Designing a minibinder for Aspergillus glycine cleavage system H protein

Target, glycine cleavage system H protein from Aspergillus: MSAVARSVRPFASRVLSQKLPLAAACRVSPASGFPRGSVRSFSQSPFMELKKYTESHEWIELAADGKTAKVGITEYAAHSLGDVVYVELPAVDTEVSAGEPVGAVESVKSASDVNSPVGGKVINVNSILEDQAKFINESPEGEAWIAEIEVTDAKQLDSLLDAETYKKDHATD

Starting minibinder: SRRWREILELMRKYGKRRNAVMRYLLEQMKKQGGFDEELIRIVERRLARIYERFMEKLREILRQQ

Folding the sequences together gives this model.
């Protein structure tokens, strides 16, 4: 029972302290020494995993710096387009407003503008898509990001859809 | 010369877009082993839109001076 107790036990799961880990683990790092209990950690890390969606089927994922974000089309949109044959990328340094097109993805049957979810300036584009448009079908929400935007104000993401809401509206296989 | 470079780049993008569509058509017809009239109509509509967009952008560049 012993060595494997961990499997048995969860009872003890302090696990639960669902939060814990968090905090607790604090360890105090720091050198702590500072009696104030709580060290101001970064707290609730929303940056590292903030990915949002639009009703026009774009995704945006804010980088850890809270200032830049990558934009692309969702898997649903890529599947709906079918075999993508061409991607139109924006020029670097182009400024856009929220909702304004930053690029386009085209199959032979249809084309879809890629609208920026936020206002900002294009600071980078995924140039591999000029020769490998099929990556849009293969990894639309990963390797086939389309543009990287320096966001004017990260609060713009607050009005966008989270993944749970987007998936409720658009089931994919 | 800057305007001329813009026109050359526009022509390059048009050619790549058109060739990608034509290559796709050829590949599909080879896979099917024959003629597919519906696919050809879809491709024709796509090529027409690509050409129209190209001409609109070209006219815009030419009107700047």
């Amino acid at each position: 029972m012993s060595a494997v107790a961990r499997s048995v036990r969860p009872f003890a799961s302090r696990v639960l302290s669902q939060k814990l880990p968090l905090a607790a683990a604090c360890r105090v790092s720091p050198a702590s020494g500072f009696p104030r209990g709580s060290v101001r950690s970064f707290s609730q890390s929303p940056f590292m995993e903030l990915k949002k969606y639009t009703e026009s089927h774009e995704w945006i994922e804010l980088a850890a710096d809270g200032k830049t974000a990558k934009v692309g089309i969702t898997e649903y949109a890529a599947h709906s387009l079918g075999d993508v044959v061409y991607v139109e990328l924006p020029a670097v340094d182009t400024e856009v407003s929220a909702g304004e097109p930053v690029g386009a993805v085209e199959s032979v049957k249809s084309a879809s503008d890629v609208n920026s979810p936020v206002g900002g300036k294009v600071i980078n584009v995924n140039s591999i898509l000029e020769d490998q448009a099929k990556f849009i079908n293969e990894s639309p929400e990963g390797e086939a990001w389309i543009a990287e935007i320096e966001v004017t104000d990260a609060k713009q993401l607050d009005s966008l859809l989270d993944a749970e809401t987007y998936k409720k509206d658009h089931a994919t296989d | 010369s800057r305007r001329w470079r813009e026109i050359l780049e526009l022509m390059r993008k048009y050619g790549k877009r058109r060739n990608a569509v034509m290559r796709y058509l050829l590949e599909q017809m080879k896979k099917q082993g024959g003629f597919d009239e519906e696919l050809i109509r879809i491709v024709e509509r796509r090529l027409a839109r690509i050409y129209e967009r190209f001409m609109e952008k070209l006219r815009e560049i030419l009107r700047q001076q």

Every structure and binding effect described here is predicted by computation, not measured.

1. The first mutant changes binder Tyr24 to Lys, Ile42 to Trp and Arg46 to Lys. In the parent (the best design so far), Tyr24 on helix 1 hydrogen-bonds to target Asp83 and lies against Asp83, Val85 and Val108. On helix 2, Ile42 touches target Val108 and Lys109, while Arg46 touches Val108 and hydrogen-bonds to the backbone of Ser107 and Ser110. Predicted affinity decreases sharply. No reliable pose emerges, perhaps because three contacts around target Val108 are disturbed at once.

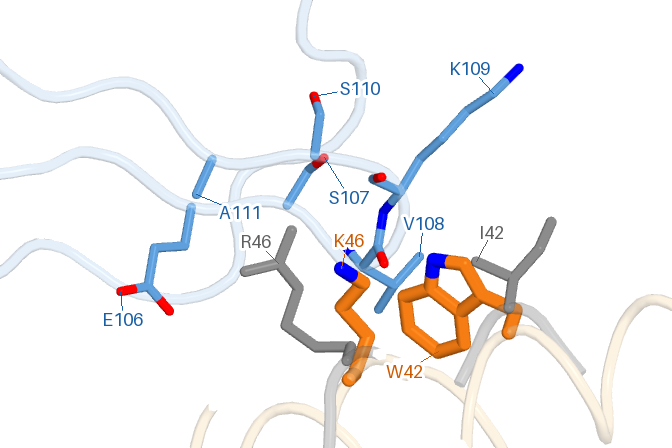
Arg46 to Lys and Ile42 to Trp, overlaid on the parent's pose, with old side chains gray, new ones orange and target Glu106 through Ala111 blue. Throughout, dashed lines are the polar contacts of just the one model drawn; a bond that most other predictions lack is treated as absent in the text.

2. Next come Lys16 to His, Ile42 to Glu and Arg46 to Ile. Binder Lys16, on helix 1, forms a salt bridge with target Asp131, and the other two touch target Val108. The combination is predicted to impair binding. Its placement is uncertain, but a charged glutamate is plausibly a poor partner for the nonpolar valine.

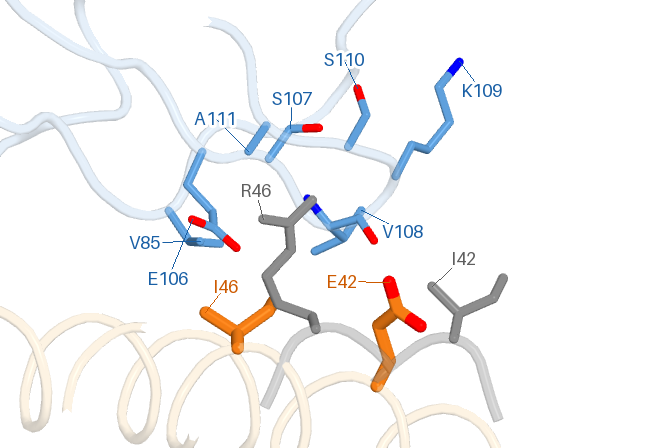
Arg46 to Ile and Ile42 to Glu beside target Val85 and Glu106 through Ala111.

3. Ile42 to Glu is now paired with Arg46 to Gln, again replacing both helix 2 contacts with target Val108. Predicted affinity decreases, and no dependable pose is found. The glutamate shared with mutant 2 is a suspect, though neither mutant isolates it.

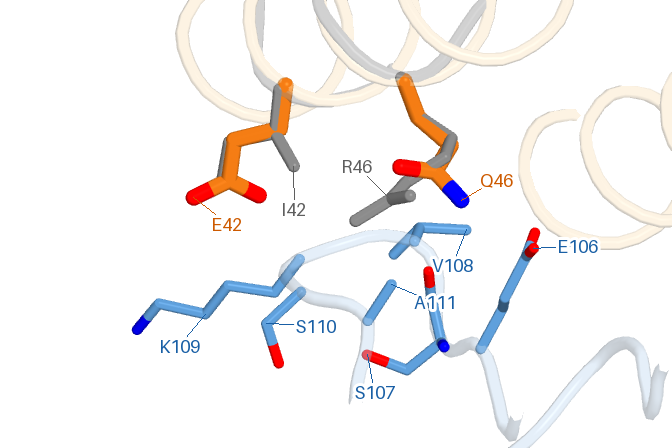
Arg46 to Gln and Ile42 to Glu on the parent's pose, with target Glu106 through Ala111.

4. This mutant combines Arg17 to Phe, Ala20 to Met and Ile42 to Leu. On helix 1, Arg17 rests against target Tyr86 and Glu106 and forms salt bridges with Glu88 and Glu106. Ala20 touches target Val85, and Ile42 meets Val108 and Lys109. The edits are predicted to impair binding. The new contacts are unresolved, but phenylalanine cannot make salt bridges, and methionine may crowd the alanine's site.

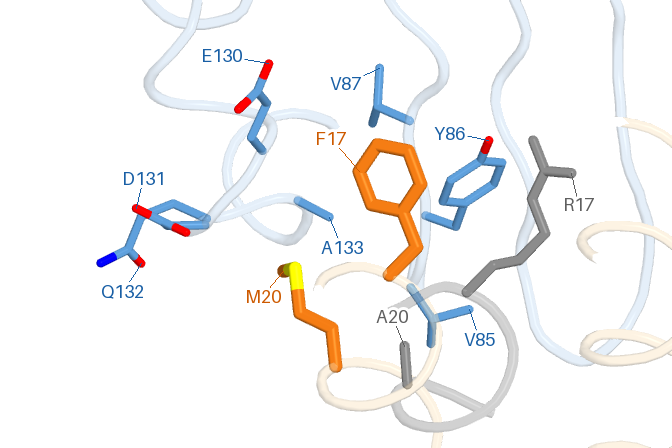
Arg17 to Phe and Ala20 to Met, with target Val85 through Val87 and Glu130 through Ala133.

5. Helix 2 receives Ile42 to Phe, Arg46 to Leu and Lys57 to Arg. The first two positions contact the target's Val108 loop, while Lys57 pairs with target Glu88. Predicted affinity decreases. Without a trustworthy pose, one can only suggest that a rigid ring fits this loop less well than isoleucine.

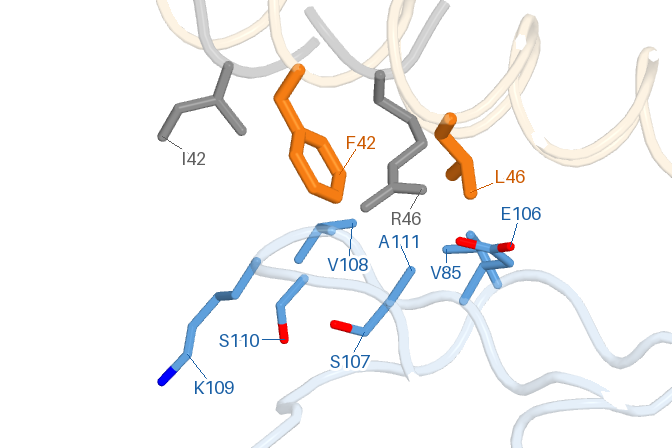
Arg46 to Leu and Ile42 to Phe near target Val85 and Glu106 through Ala111.

6. Tyr24 to Leu and Ile42 to Tyr replace two neighbors of target Val108, the first of which also hydrogen-bonds to Asp83. Together they are predicted to impair binding severely, and the binder cannot be placed reliably. Leucine's side chain has no hydrogen-bond donor, and the added bulk at position 42 may compound that loss.

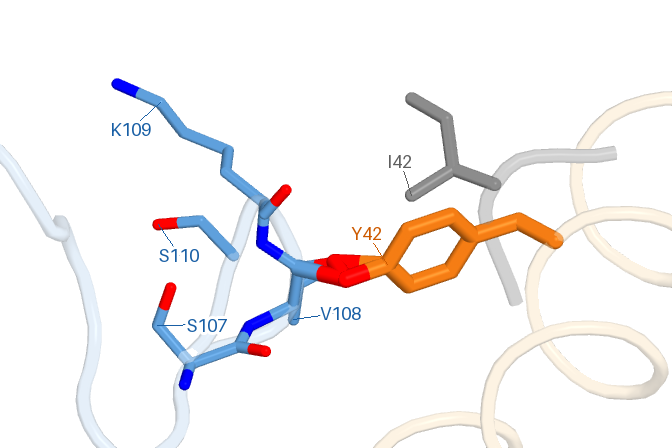
Ile42 to Tyr beside target Ser107 through Ser110.

7. Here the edits are Tyr24 to Phe and Ile50 to Arg. Tyr24 is the partner of target Asp83, whereas Ile50 on helix 2 has no persistent target contact. There is a large decrease in predicted affinity, with no clear pose. Phenylalanine keeps the ring but lacks the hydroxyl, which suggests that the hydrogen bond matters, although the new arginine could also be responsible.

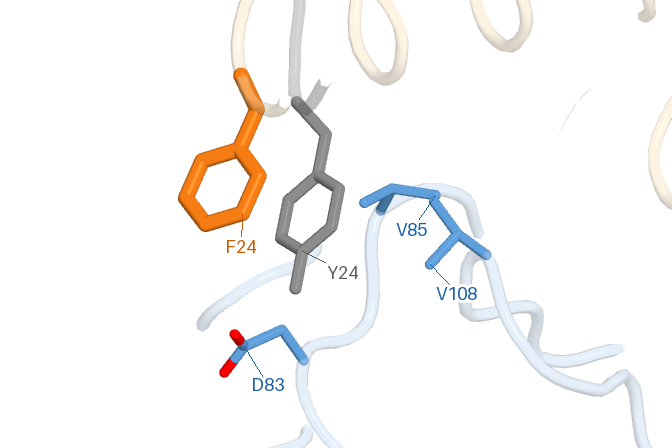
Tyr24 to Phe on the parent's pose, with target Asp83, Val85 and Val108.

8. Arg17 to Val and Ala20 to Leu alter the residue that bridges target Glu88 and Glu106 and the one that touches Val85. Predicted affinity decreases steeply. The geometry is uncertain, but as in mutant 4, lost charge pairing and extra bulk against the target strand are both reasonable explanations.

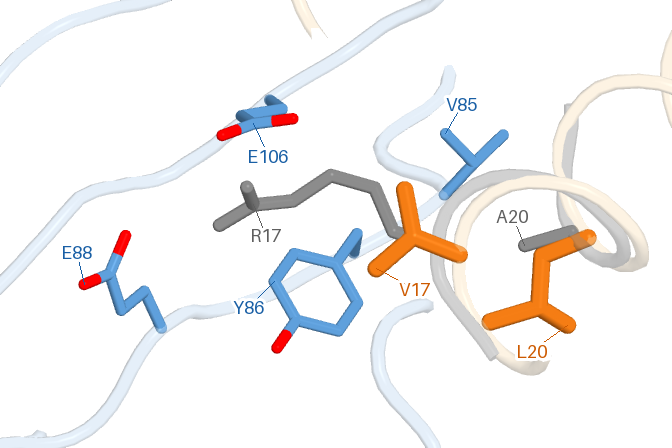
Arg17 to Val and Ala20 to Leu on the parent's pose, with target Val85, Tyr86, Glu88 and Glu106.

9. Two helix 1 lysines change, Lys13 to Gly and Lys16 to Gln. Lys13 only grazes target Tyr86, and Lys16 pairs with Asp131. This mutant is predicted to improve binding greatly and becomes the parent. Gly13 makes no lasting contact, while Gln16 lies against target Tyr86 and hydrogen-bonds to it. An amide fitted against that ring may be worth more than the former salt bridge, but the two edits cannot be credited separately.

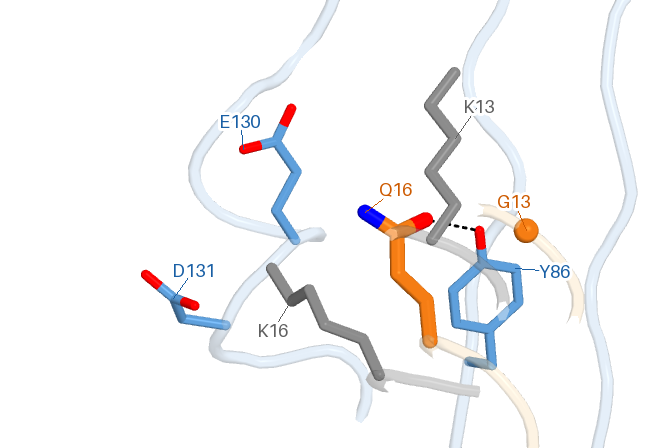
Lys16 to Gln and Lys13 to Gly, with target Tyr86, Glu130 and Asp131.

10. The new parent receives Leu26 to Tyr and Lys30 to Ala on helix 1, plus Lys57 to Arg. None of these residues, now including Lys57, holds a steady target contact. Predicted affinity is essentially unchanged, so the parent stays. The replacements do not engage the target either, which probably explains the tolerance.

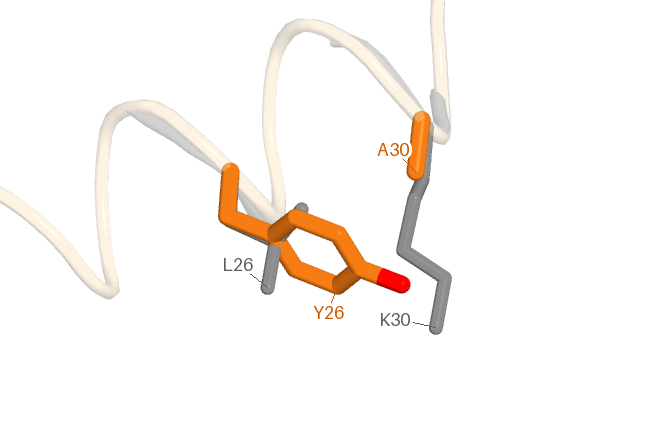
Lys30 to Ala and Leu26 to Tyr, with the parent overlaid on the mutant's pose and no target residue close enough to draw.

11. Arg17 to Pro comes with Val21 to Met and Arg49 to Pro. Arg17 engages target Tyr86, Glu88 and Glu106, Val21 on helix 1 brushes Val85, and Arg49 on helix 2 has no regular target partner. The set is predicted to impair binding strongly. No convincing pose results, and besides removing the salt bridges, the edits put a proline in each helix, which likely distorts them.

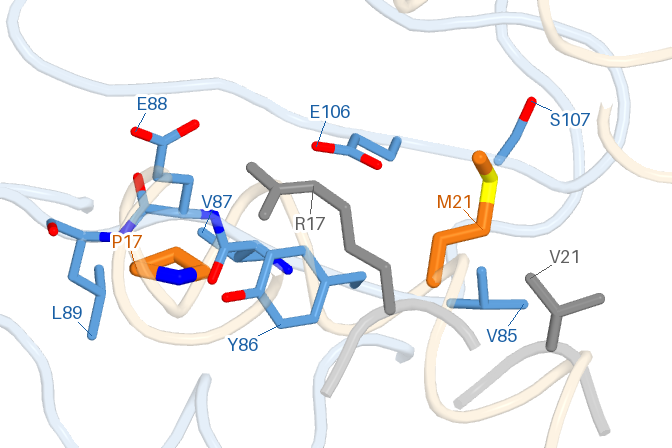
Arg17 to Pro and Val21 to Met on the parent's pose, with target Val85 through Leu89, Glu106 and Ser107.

12. Glu9 to Arg on helix 1 and Ile61 to Leu on helix 2 replace residues without lasting target contacts. Predicted affinity stays about level, and neither edit is kept. The new side chains also remain unengaged, so even a charge reversal seems to matter little here.

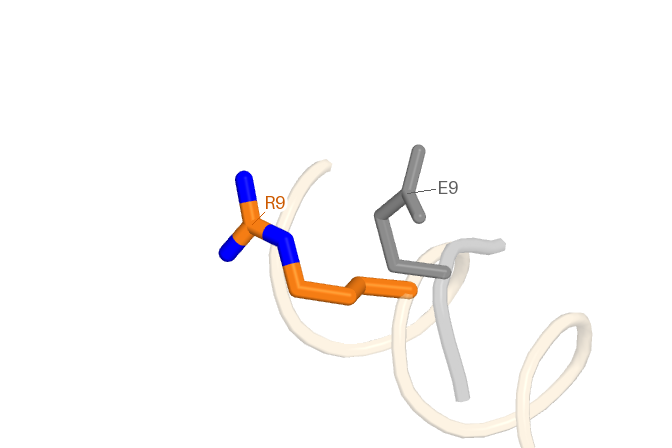
Glu9 to Arg, with no target residue near enough to show.

13. Arg17 to Pro returns, with Ala20 to Thr and Arg49 to Tyr. In the parent, Arg17 bridges the two target glutamates, Ala20 sits against target Val85 and Tyr86, and Arg49 has no consistent contact. Predicted affinity decreases greatly, leaving the pose undefined. The proline shared with mutant 11 is a likely contributor.

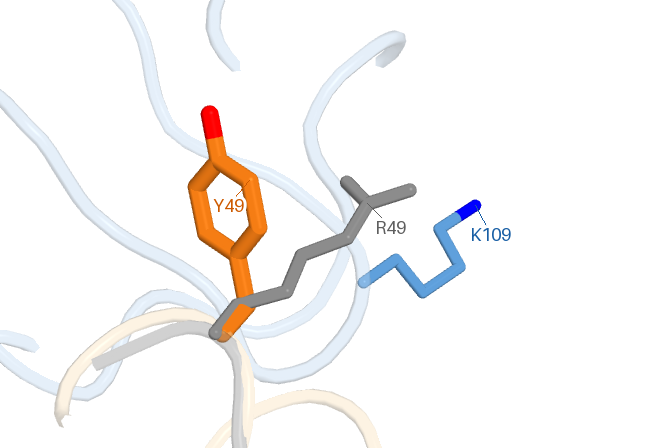
Arg49 to Tyr on the parent's pose, beside target Lys109.

14. Helix 1 takes Gln16 to Met, Arg17 to Glu and Tyr24 to Met. The old residues make polar contacts with target Tyr86, the Glu88 and Glu106 pair, and Asp83, respectively. These edits are predicted to impair binding badly. No pose is dependable, but the methionines cannot donate hydrogen bonds, and Glu17 would probably repel the target's glutamates.

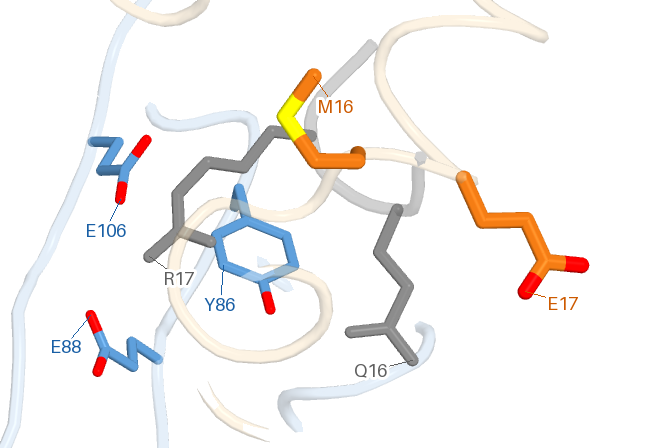
Arg17 to Glu and Gln16 to Met on the parent's pose, with target Tyr86, Glu88 and Glu106.

15. Gly15 to Asn accompanies Gln16 to Lys. Gly15 has no steady target partner, while Gln16 touches and hydrogen-bonds to target Tyr86. Predicted affinity hardly moves, and the parent is retained. Asn15 stays unengaged, and Lys16 still leans on Tyr86 without the hydrogen bond. That bond thus seems dispensable, hinting that Gly13 contributed to the gain in mutant 9.

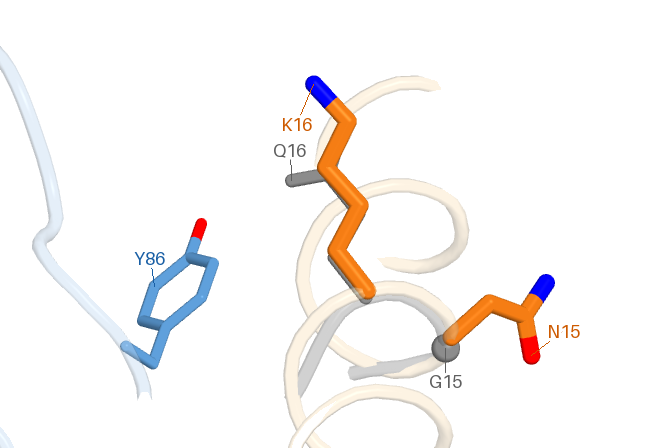
Gln16 to Lys and Gly15 to Asn beside target Tyr86.

16. This mutant carries Val21 to Ser, Tyr24 to Trp and Arg46 to Val. Val21 grazes target Val85, and Tyr24 contacts Asp83, Val85 and Val108. In this parent, Arg46 pairs with target Glu106, hydrogen-bonds to the Ser107 backbone and touches Val108. Predicted affinity increases, making this the new parent. Ser21 still only grazes Val85, Trp24 keeps the tyrosine's contacts, including the Asp83 hydrogen bond, and Val46 retains just Val108. The binder shifts, so Arg17 no longer lies against target Glu106, while Arg49 gains a salt bridge to Glu106 and hydrogen bonds to the Ser107 and Lys109 backbone. The indole NH apparently substitutes for the hydroxyl while Arg49 inherits the polar role of Arg46, though no single edit is isolated.

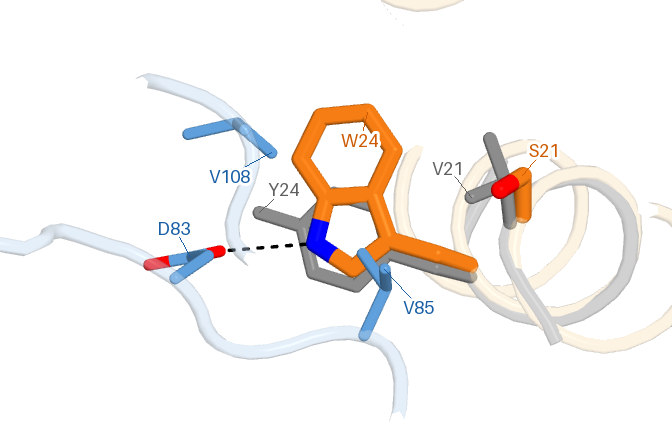
Tyr24 to Trp and Val21 to Ser, with the parent overlaid on the mutant's pose near target Asp83, Val85 and Val108.

17. Glu38 to Leu, Glu56 to Asp and Glu60 to Tyr change three helix 2 residues that lack persistent target contacts. The mutant is predicted to impair binding heavily and has no reliable pose. The parent's contacts do not explain this result.

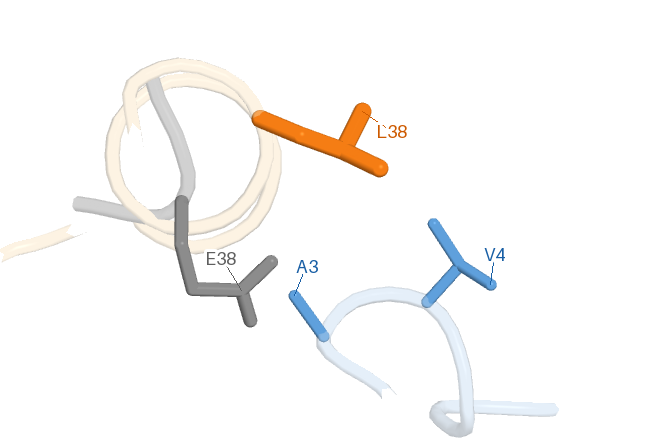
Glu38 to Leu on the parent's pose, with target Ala3 and Val4.

18. Glu38 to Asp, Ile42 to Leu and Lys57 to Arg each preserve the side chain's general chemistry. Of the old residues, only Ile42 steadily touches the target, at Val108. Predicted affinity decreases sharply, and the pose is uncertain. Isoleucine's branching may matter, but so may Glu38, which also changed in mutant 17.

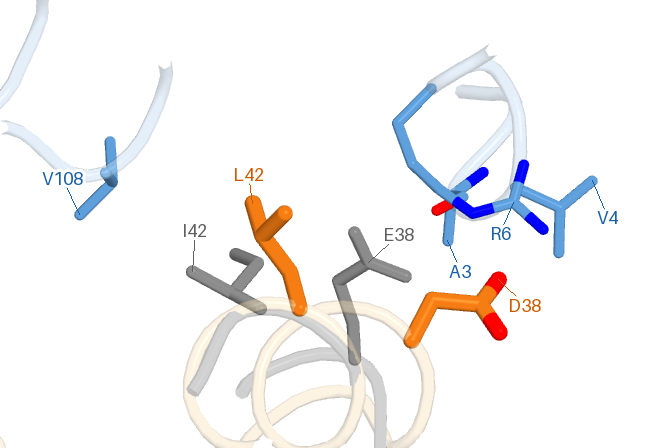
Ile42 to Leu and Glu38 to Asp on the parent's pose, with target Ala3, Val4, Arg6 and Val108.

The best design overall is mutant 16, whose predicted affinity is far above that of the starting binder and whose interface is modelled with confidence. It carries Lys13 to Gly, Lys16 to Gln, Val21 to Ser, Tyr24 to Trp and Arg46 to Val.

Final minibinder: SRRWREILELMRGYGQRRNASMRWLLEQMKKQGGFDEELIRIVERVLARIYERFMEKLREILRQQ

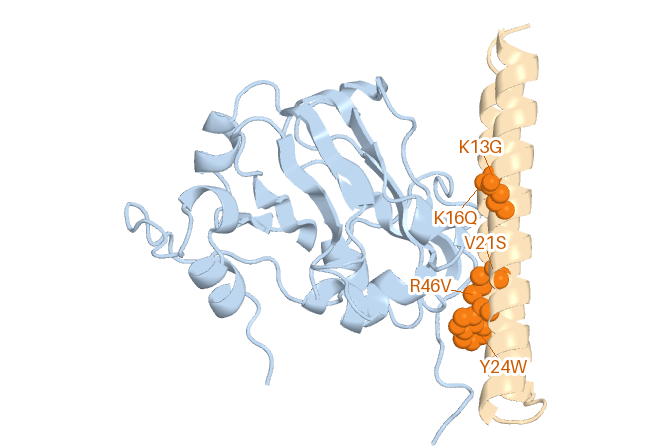
The final complex, with the target pale blue, the binder pale orange and side chains that differ from the start as orange spheres.

The predictions favor a binder that covers target Val85, Tyr86 and Val108 while meeting the nearby acidic residues with hydrogen-bond donors and positive charge. On helix 1, that means arginine at 17 for target Glu88 and Glu106, a small residue such as alanine at 20, and an aromatic donor, tryptophan or tyrosine, at 24 for Asp83. With glycine at 13, either glutamine or lysine at 16 can lie against target Tyr86.

On helix 2, the favored design places Ile42 and Val46 against target Val108, and gathers Arg49, Ile50 and Arg53 around Glu106. Arg49 also bonds to the target backbone at Ser107, Lys109 and Ser110, which appears to make arginine unnecessary at 46.

The predictions argue against helix prolines, losing the positive charge at 17, enlarging Ala20, removing the donor at 24 and replacing Ile42. Positions without target contacts are not automatically safe to change, particularly the helix 2 glutamates. Since every mutant combines edits, each of these preferences is an inference from recurring patterns.